Mutations in a minibinder against a cupin domain protein

The target is the Cupin 2 conserved barrel domain-containing protein from Chlorophyta.

Target sequence: MGLAQAKVVTMDDKTTMEITLKPGFDWVKEVSPKLPGCPEWCPANHFGYLQSGTMKINYKDGSTETVNAGSSYNIPPGHLPEVIGDVPCVMVEFSQSTAAVVKEMKD

Starting binder sequence: SSEFERVVADHADTYLHFDSFVKRRGLDTPEVRRSFEEALYSSFRRQLRALGFGEEEIRRLFRRLMRVLKRLAQ

Modelled complex:
């Protein structure tokens, strides 16, 4: 299953995605081919909490944003995640958009 | 039924989801809460701006939403 894992978990009747991205994870190689149109940038809106690791977000305009463990984030469509260092990024996402993307990948 | 109501409901659900998460995981600190509320506001503002709401109106609506949700989460 490549360098990414995703699990659906239920917490008080609410659905959550637990996502692990390992160092070296490449969204364009591992996720894009499974989506309609093989997009070059992630089309999902992400809303989550980074439990561990450090994640750099690359945007179309060349700008970047760093998310540290312990922080929540809202990342609009048009981005690419990058795992910084050797610690996997483990996050919990509350966004319905993330669940929809995972569903698209299985079909 | 309106796009506005959908935005409010989605953000309320996200808040309550996060509230349960931090309480269950022992992560309920002012720093974690502040970071979440900043991300929530950013999302809320972006979506309401797309619907034509003004900045001051968005701030007032968010403050009201937070007041209601914090009371419900007690």
């Amino acid at each position: 299953m490549g360098l990414a894992q995703a699990k659906v978990v239920t917490m008080d009747d609410k659905t959550t995605m637990e996502i692990t991205l390992k160092p070296g994870f490449d969204w364009v190689k591992e996720v894009s081919p499974k989506l309609p149109g093989c997009p070059e940038w992630c089309p999902a809106n992400h809303f989550g909490y980074l439990q561990s690791g450090t994640m750099k977000i690359n945007y179309k305009d060349g700008s970047t944003e760093t998310v540290n463990a312990g922080s929540s984030y809202n990342i609009p469509p048009g981005h690419l995640p990058e795992v910084i260092g050797d610690v996997p990024c483990v996050m919990v996402e509350f966004s319905q958009s993330t669940a929809a993307v995972v569903k698209e990948m299985k079909d | 039924s309106s796009e506005f109501e959908r935005v409010v409901a989605d953000h309320a659900d996200t808040y309550l989801h996060f509230d349960s998460f931090v309480k269950r995981r022992g992560l309920d600190t002012p720093e974690v809460r502040r970071s979440f509320e900043e991300a929530l506001y950013s999302s809320f503002r972006r979506q309401l701006r797309a619907l034509g709401f003004g900045e001051e109106e968005i701030r007032r609506l968010f403050r009201r939403l937070m007041r209601v949700l914090k009371r419900l989460a007690q």

All structures and all effects of mutation described here are computed predictions, not measurements.

Variant 1. H17N changes the binder's first helix, where His17 rests against target Lys14, Thr16 and Phe94 and hydrogen bonds to Thr16. Predicted binding is essentially unchanged, and the starting design remains the parent sequence. Asn17 still touches Lys14 and Phe94 but bonds to the backbone of target Thr15 and Ser95, apparently trading one polar arrangement for another of similar value.

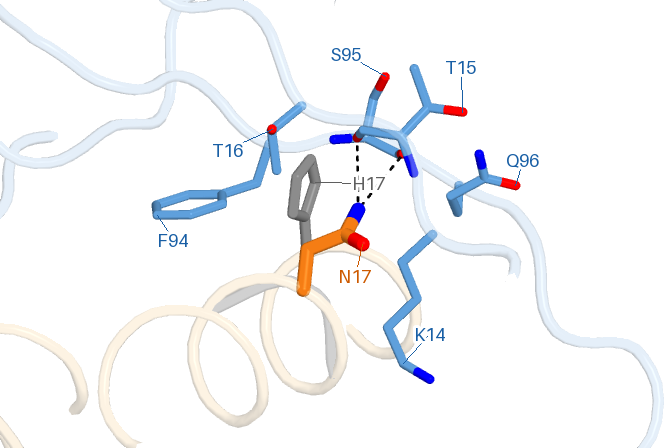
H17N near target Lys14, Thr15, Thr16, Phe94 and Ser95, with the old side chain overlaid in gray, the new one in orange and target residues in blue. Dashes in these pictures mark polar contacts in a single prediction; the text counts only contacts that most of the models share.

Variant 2. A39V enlarges Ala39, which lies in the binder's second helix against target Phe47, Ser72 and Tyr73. The modelled interaction gets weaker, and the mutation is set aside. The binder has no reliable placement, so its new contacts are unknown. A branched side chain may be hard to accommodate against these strand residues in the starting background.

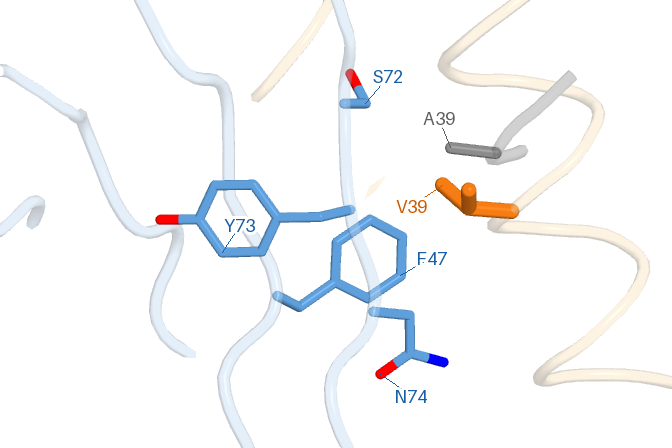
A39V beside target Phe47, Ser72, Tyr73 and Asn74.

Variant 3. H17Y, V32L and A39I are combined. Binder His17 contacts target Lys14, Thr16 and Phe94, Val32 touches target Tyr49, and Ala39 meets target Phe47, Ser72 and Tyr73. This variant is predicted to bind much more weakly and is dropped. No dependable complex emerges. Each mutation adds bulk, so crowding is plausible, but their effects cannot be separated.

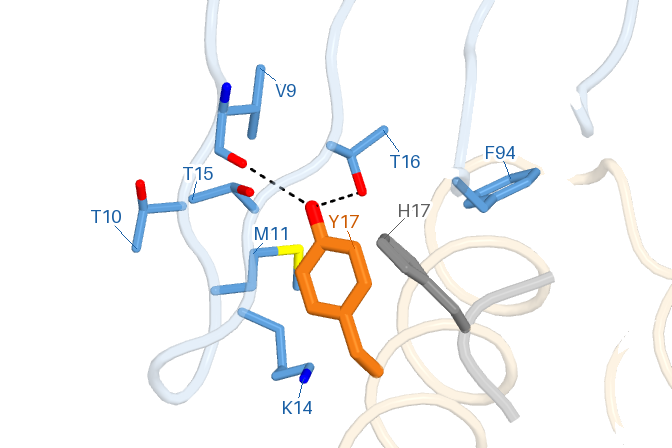
H17Y with target Met11, Lys14, Thr16 and Phe94.

Variant 4. T14I, H17N and A39V are made together. Thr14, in the binder's first helix, touches target Phe47, while His17 lies by target Lys14, Thr16 and Phe94, and Ala39 by target Phe47, Ser72 and Tyr73. Predicted binding is stronger, and all three mutations enter the parent sequence. Ile14 keeps Phe47 and also reaches target Phe94 and Ser95. Asn17 retains its neighbours and bonds to the Phe94 backbone, and Val39 adds target Asn74. A nonpolar side chain spanning two aromatic rings is an attractive explanation, since neither other mutation helps alone, but T14I is not tested separately and the gain belongs to the combination.

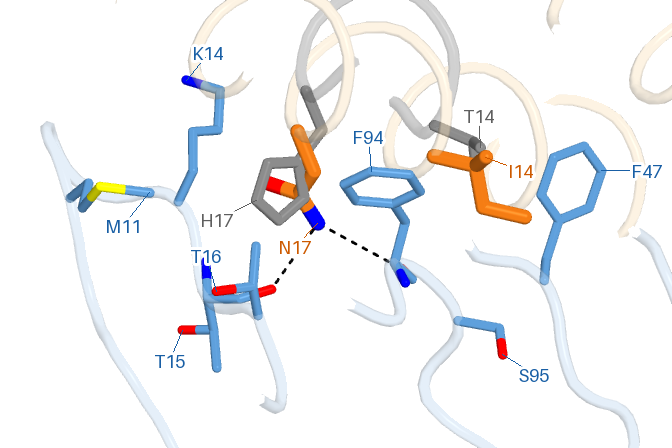
T14I and H17N among target Lys14, Thr16, Phe47, Phe94 and Ser95.

Variant 5. I14Y, L27N and S35L alter both helices and the loop between them. Binder Ile14 contacts target Phe47, Phe94 and Ser95, Leu27 leans on target Tyr49, and Ser35 hydrogen bonds to the backbone of target Ser72. The modelled interaction gets much weaker, and the parent sequence stands. The binding geometry is uncertain. Tyrosine may be too large, asparagine may give up nonpolar contact, and leucine has no side-chain hydroxyl for the bond; any of these could contribute.

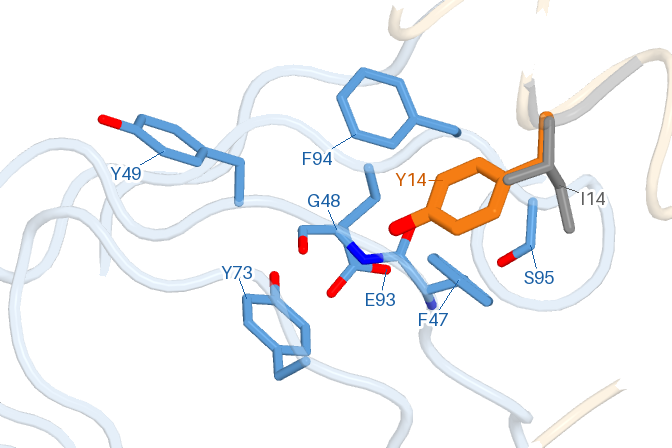
I14Y superimposed on the parent complex, near target Phe47, Phe94 and Ser95.

Variant 6. D13E lengthens Asp13, a residue in the binder's first helix with no consistent target contact. The variant is predicted to bind more tightly and becomes the parent sequence. Glu13 now touches target Gln96, although binder Val32 loses its contact with target Tyr49. The extra methylene probably lets the side chain reach this polar neighbour while keeping the same charge.

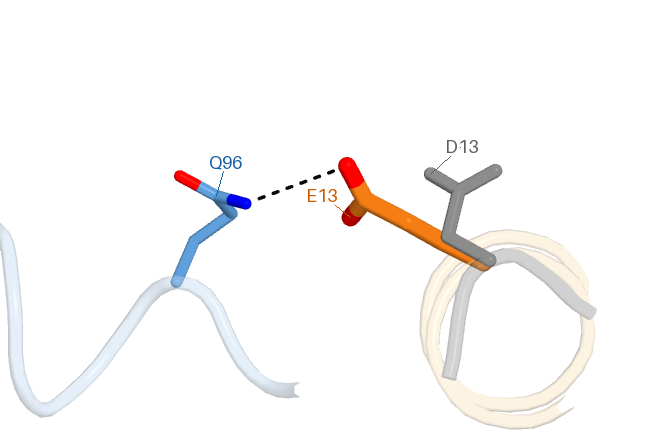
D13E and target Gln96.

Variant 7. E13A trims the binder glutamate that lies against target Gln96 to a methyl group. Predicted binding is weaker, so Glu13 stays. Ala13 touches target Gln96 and Ser97, and binder Val32 regains target Tyr49, so the contacts alone do not explain the loss. The combination of length and polarity in glutamate may matter more than proximity.

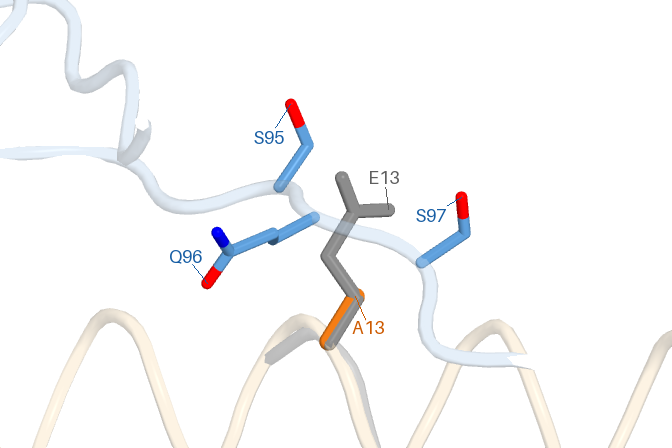
E13A near target Ser95, Gln96 and Ser97, with the old binder overlaid on the new pose.

Variant 8. I14L, F36K and V39L change three binder residues around target Phe47. Ile14 also contacts target Phe94 and Ser95, Phe36 meets target Ser72, and Val39 lies along target Ser72 to Asn74. The result is much weaker predicted binding, and none is kept. The complex is too uncertain to assign contacts. Burying a lysine charge beside an aromatic ring is likely to be costly, though either leucine could also fit poorly.

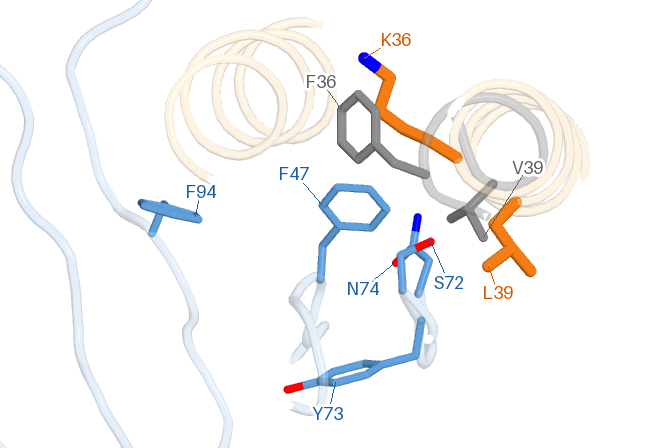
F36K and V39L with target Phe47, Ser72, Tyr73, Asn74 and Phe94.

Variant 9. N17D, V39I and L40K are introduced together. Binder Asn17 touches target Thr16 and Phe94 and bonds to the backbone of Thr15 and Phe94. Binder Val39 and Leu40 both contact target Phe47, with Val39 also along Ser72 to Asn74. The modelled interaction gets far weaker, leaving the parent sequence as it is. No trustworthy placement is found. Both new charges may have to shed water without finding a partner, and aspartate cannot donate hydrogen bonds as asparagine does, but the bulkier Ile39 may share the blame.

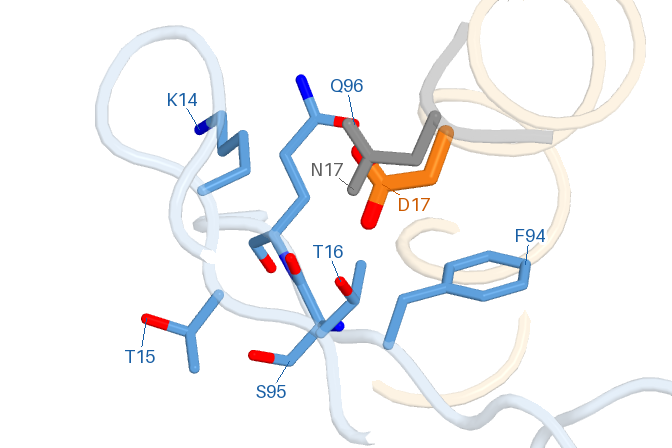
N17D beside target Lys14, Thr15, Thr16 and Phe94.

Variant 10. I14L alone shifts the branch point of the binder side chain that contacts target Phe47, Phe94 and Ser95. The variant is predicted to bind much more weakly, and Ile14 is retained. Leu14 touches the same residues, but elsewhere binder Ser43 loses target Phe47 and binder Arg46 loses its hydrogen bond to target Asn74. Binder Val32 and Phe36 gain target Tyr49 and Phe94, respectively. These shifts suggest that the shape at position 14 influences how the second helix sits.

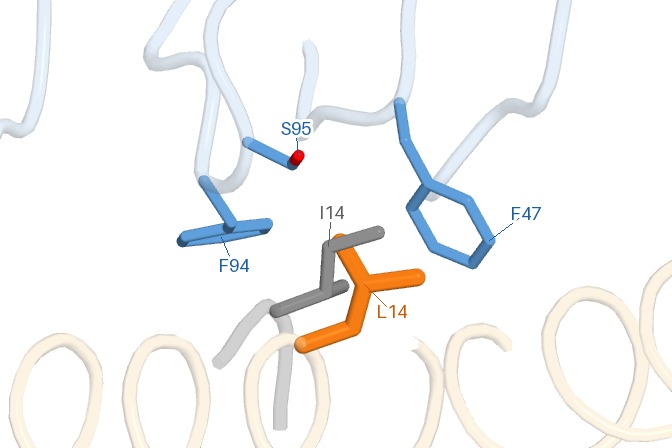
I14L against target Phe47, Phe94 and Ser95.

Variant 11. S35Y places an aromatic ring in the binder's second helix, where Ser35 now only grazes target Ser71 and Ser72. Predicted binding is far weaker, and the mutation is discarded. The binder cannot be positioned with confidence. There may be too little room for tyrosine where the helix passes this target strand.

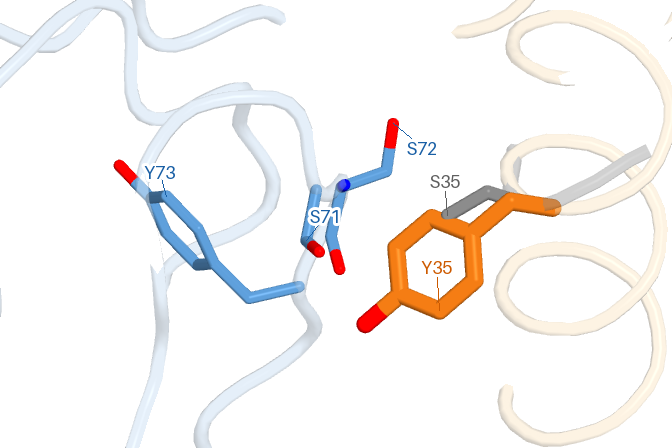
S35Y superimposed on the parent complex, beside target Ser71, Ser72 and Tyr73.

Variant 12. V39A restores the original alanine where binder Val39 contacts target Phe47, Ser72, Tyr73 and Asn74. The modelled interaction stays about the same, and the parent sequence keeps valine. Ala39 no longer reaches Asn74, and binder Asn17 loses contact with target Thr16. Valine thus seems to add little here, and its cost in variant 2 suggests that its effect depends on the surrounding sequence.

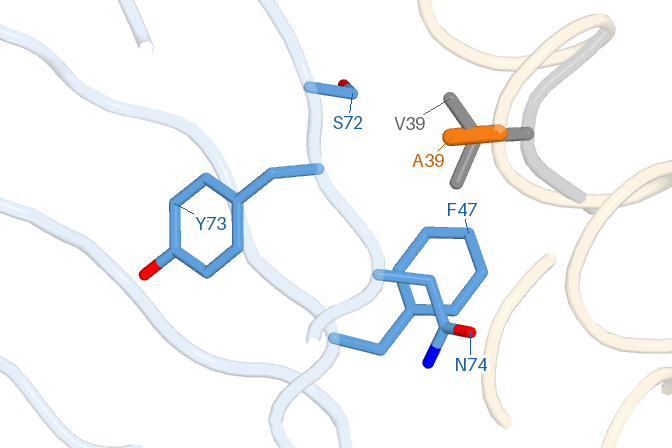
V39A with target Phe47, Ser72, Tyr73 and Asn74.

Variant 13. S35D puts a carboxylate in place of binder Ser35, which makes only glancing contact with target Ser71 and Ser72. The modelled interaction gets stronger, and the mutation is carried forward. Asp35 hydrogen bonds to the Ser72 backbone, as serine does in the starting design. A short acceptor probably secures this strand contact without the bulk of tyrosine.

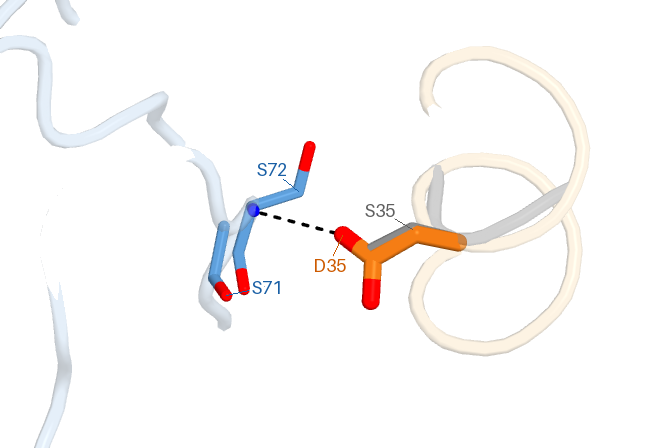
S35D near target Ser71 and Ser72, with the old binder overlaid on the new pose.

Variant 14. R25Q removes a positive charge at the end of the binder's first helix, where Arg25 hydrogen bonds to target Gln51. This variant is predicted to bind more tightly and replaces the parent sequence. Gln25 has no persistent target partner, so the contacts do not account for the gain. The arginine's hydrogen bond appears to be dispensable.

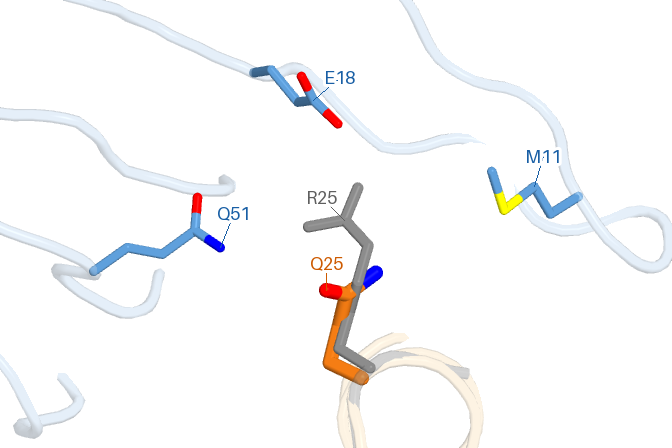
R25Q with target Met11, Glu18 and Gln51.

Variant 15. I14L, F21I and V39M exchange one set of nonpolar side chains for another. Binder Ile14 contacts target Phe47, Phe94 and Ser95, Phe21 covers target Tyr49, Gln51, Val92 and Phe94, and Val39 meets target Phe47 and Ser72 to Asn74. Predicted binding is much weaker, and the set is rejected. No reliable structure shows the new contacts. I14L is damaging alone in variant 10 and may be sufficient, though losing the broad Phe21 ring or lengthening residue 39 could add to the effect.

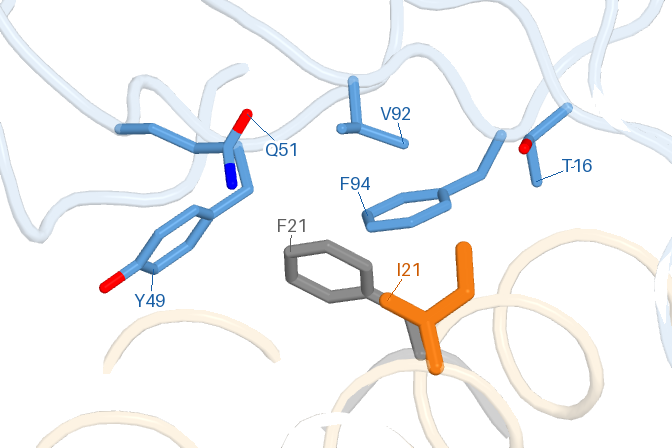
F21I superimposed on the parent complex, near target Tyr49, Gln51, Val92 and Phe94.

Variant 16. F36T substitutes a small polar residue for binder Phe36, which sits against target Phe47 and Ser72. The modelled interaction gets weaker, so phenylalanine stays. Thr36 touches both residues and adds a hydrogen bond to Ser72. That bond probably fails to repay the loss of a large aromatic surface next to Phe47.

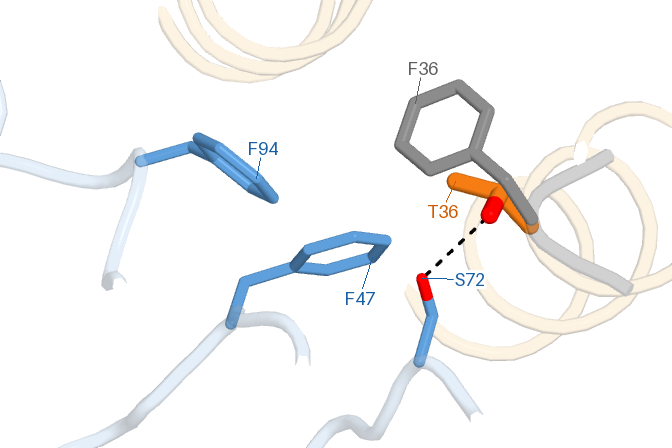
F36T beside target Phe47, Ser72 and Phe94.

The best design overall is variant 14, which carries D13E, T14I, H17N, R25Q, S35D and A39V and is predicted to bind much more tightly than the starting design.

Final binder sequence: SSEFERVVADHAEIYLNFDSFVKRQGLDTPEVRRDFEEVLYSSFRRQLRALGFGEEEIRRLFRRLMRVLKRLAQ

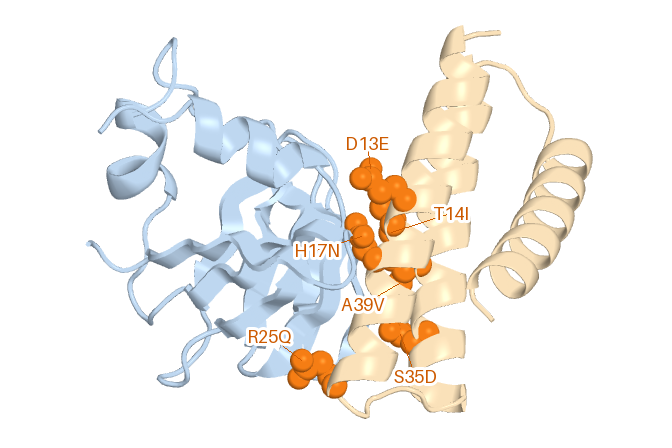
The whole final complex, with the target in pale blue, the binder in pale orange and side chains that differ from the start as orange spheres.

The predictions favor a binder that covers target Phe47 and Phe94 with closely fitted nonpolar side chains. Binder Ile14 spans both rings, and its shape matters, since even leucine is a poor substitute. Binder Phe18 and Phe21 meet Phe94, while Phe36, Val39, Leu40 and Ser43 surround Phe47. Phenylalanine is preferred to threonine at position 36, and either alanine or valine serves at 39 in the later background. Binder Phe21 and Leu27 extend the nonpolar surface to target Tyr49.

Around this core, the predictions favor polar side chains of suitable reach: glutamate at 13, which hydrogen bonds to target Gln96 in the final complex, and aspartate at 35 for the target Ser72 backbone. Binder Asn17 bonds to the target Phe94 backbone, though alone it does about as well as histidine, and glutamine is preferred to arginine at 25. Binder Arg24 forms a salt bridge with target Asp12 and binder Arg46 bonds to target Asn74, but neither is tested by mutation. The predictions disfavor tyrosine at 35 and alanine at 13. They also argue against residues larger than valine at 39 and charges at 17, 36 or 40, although that evidence comes only from combined mutations.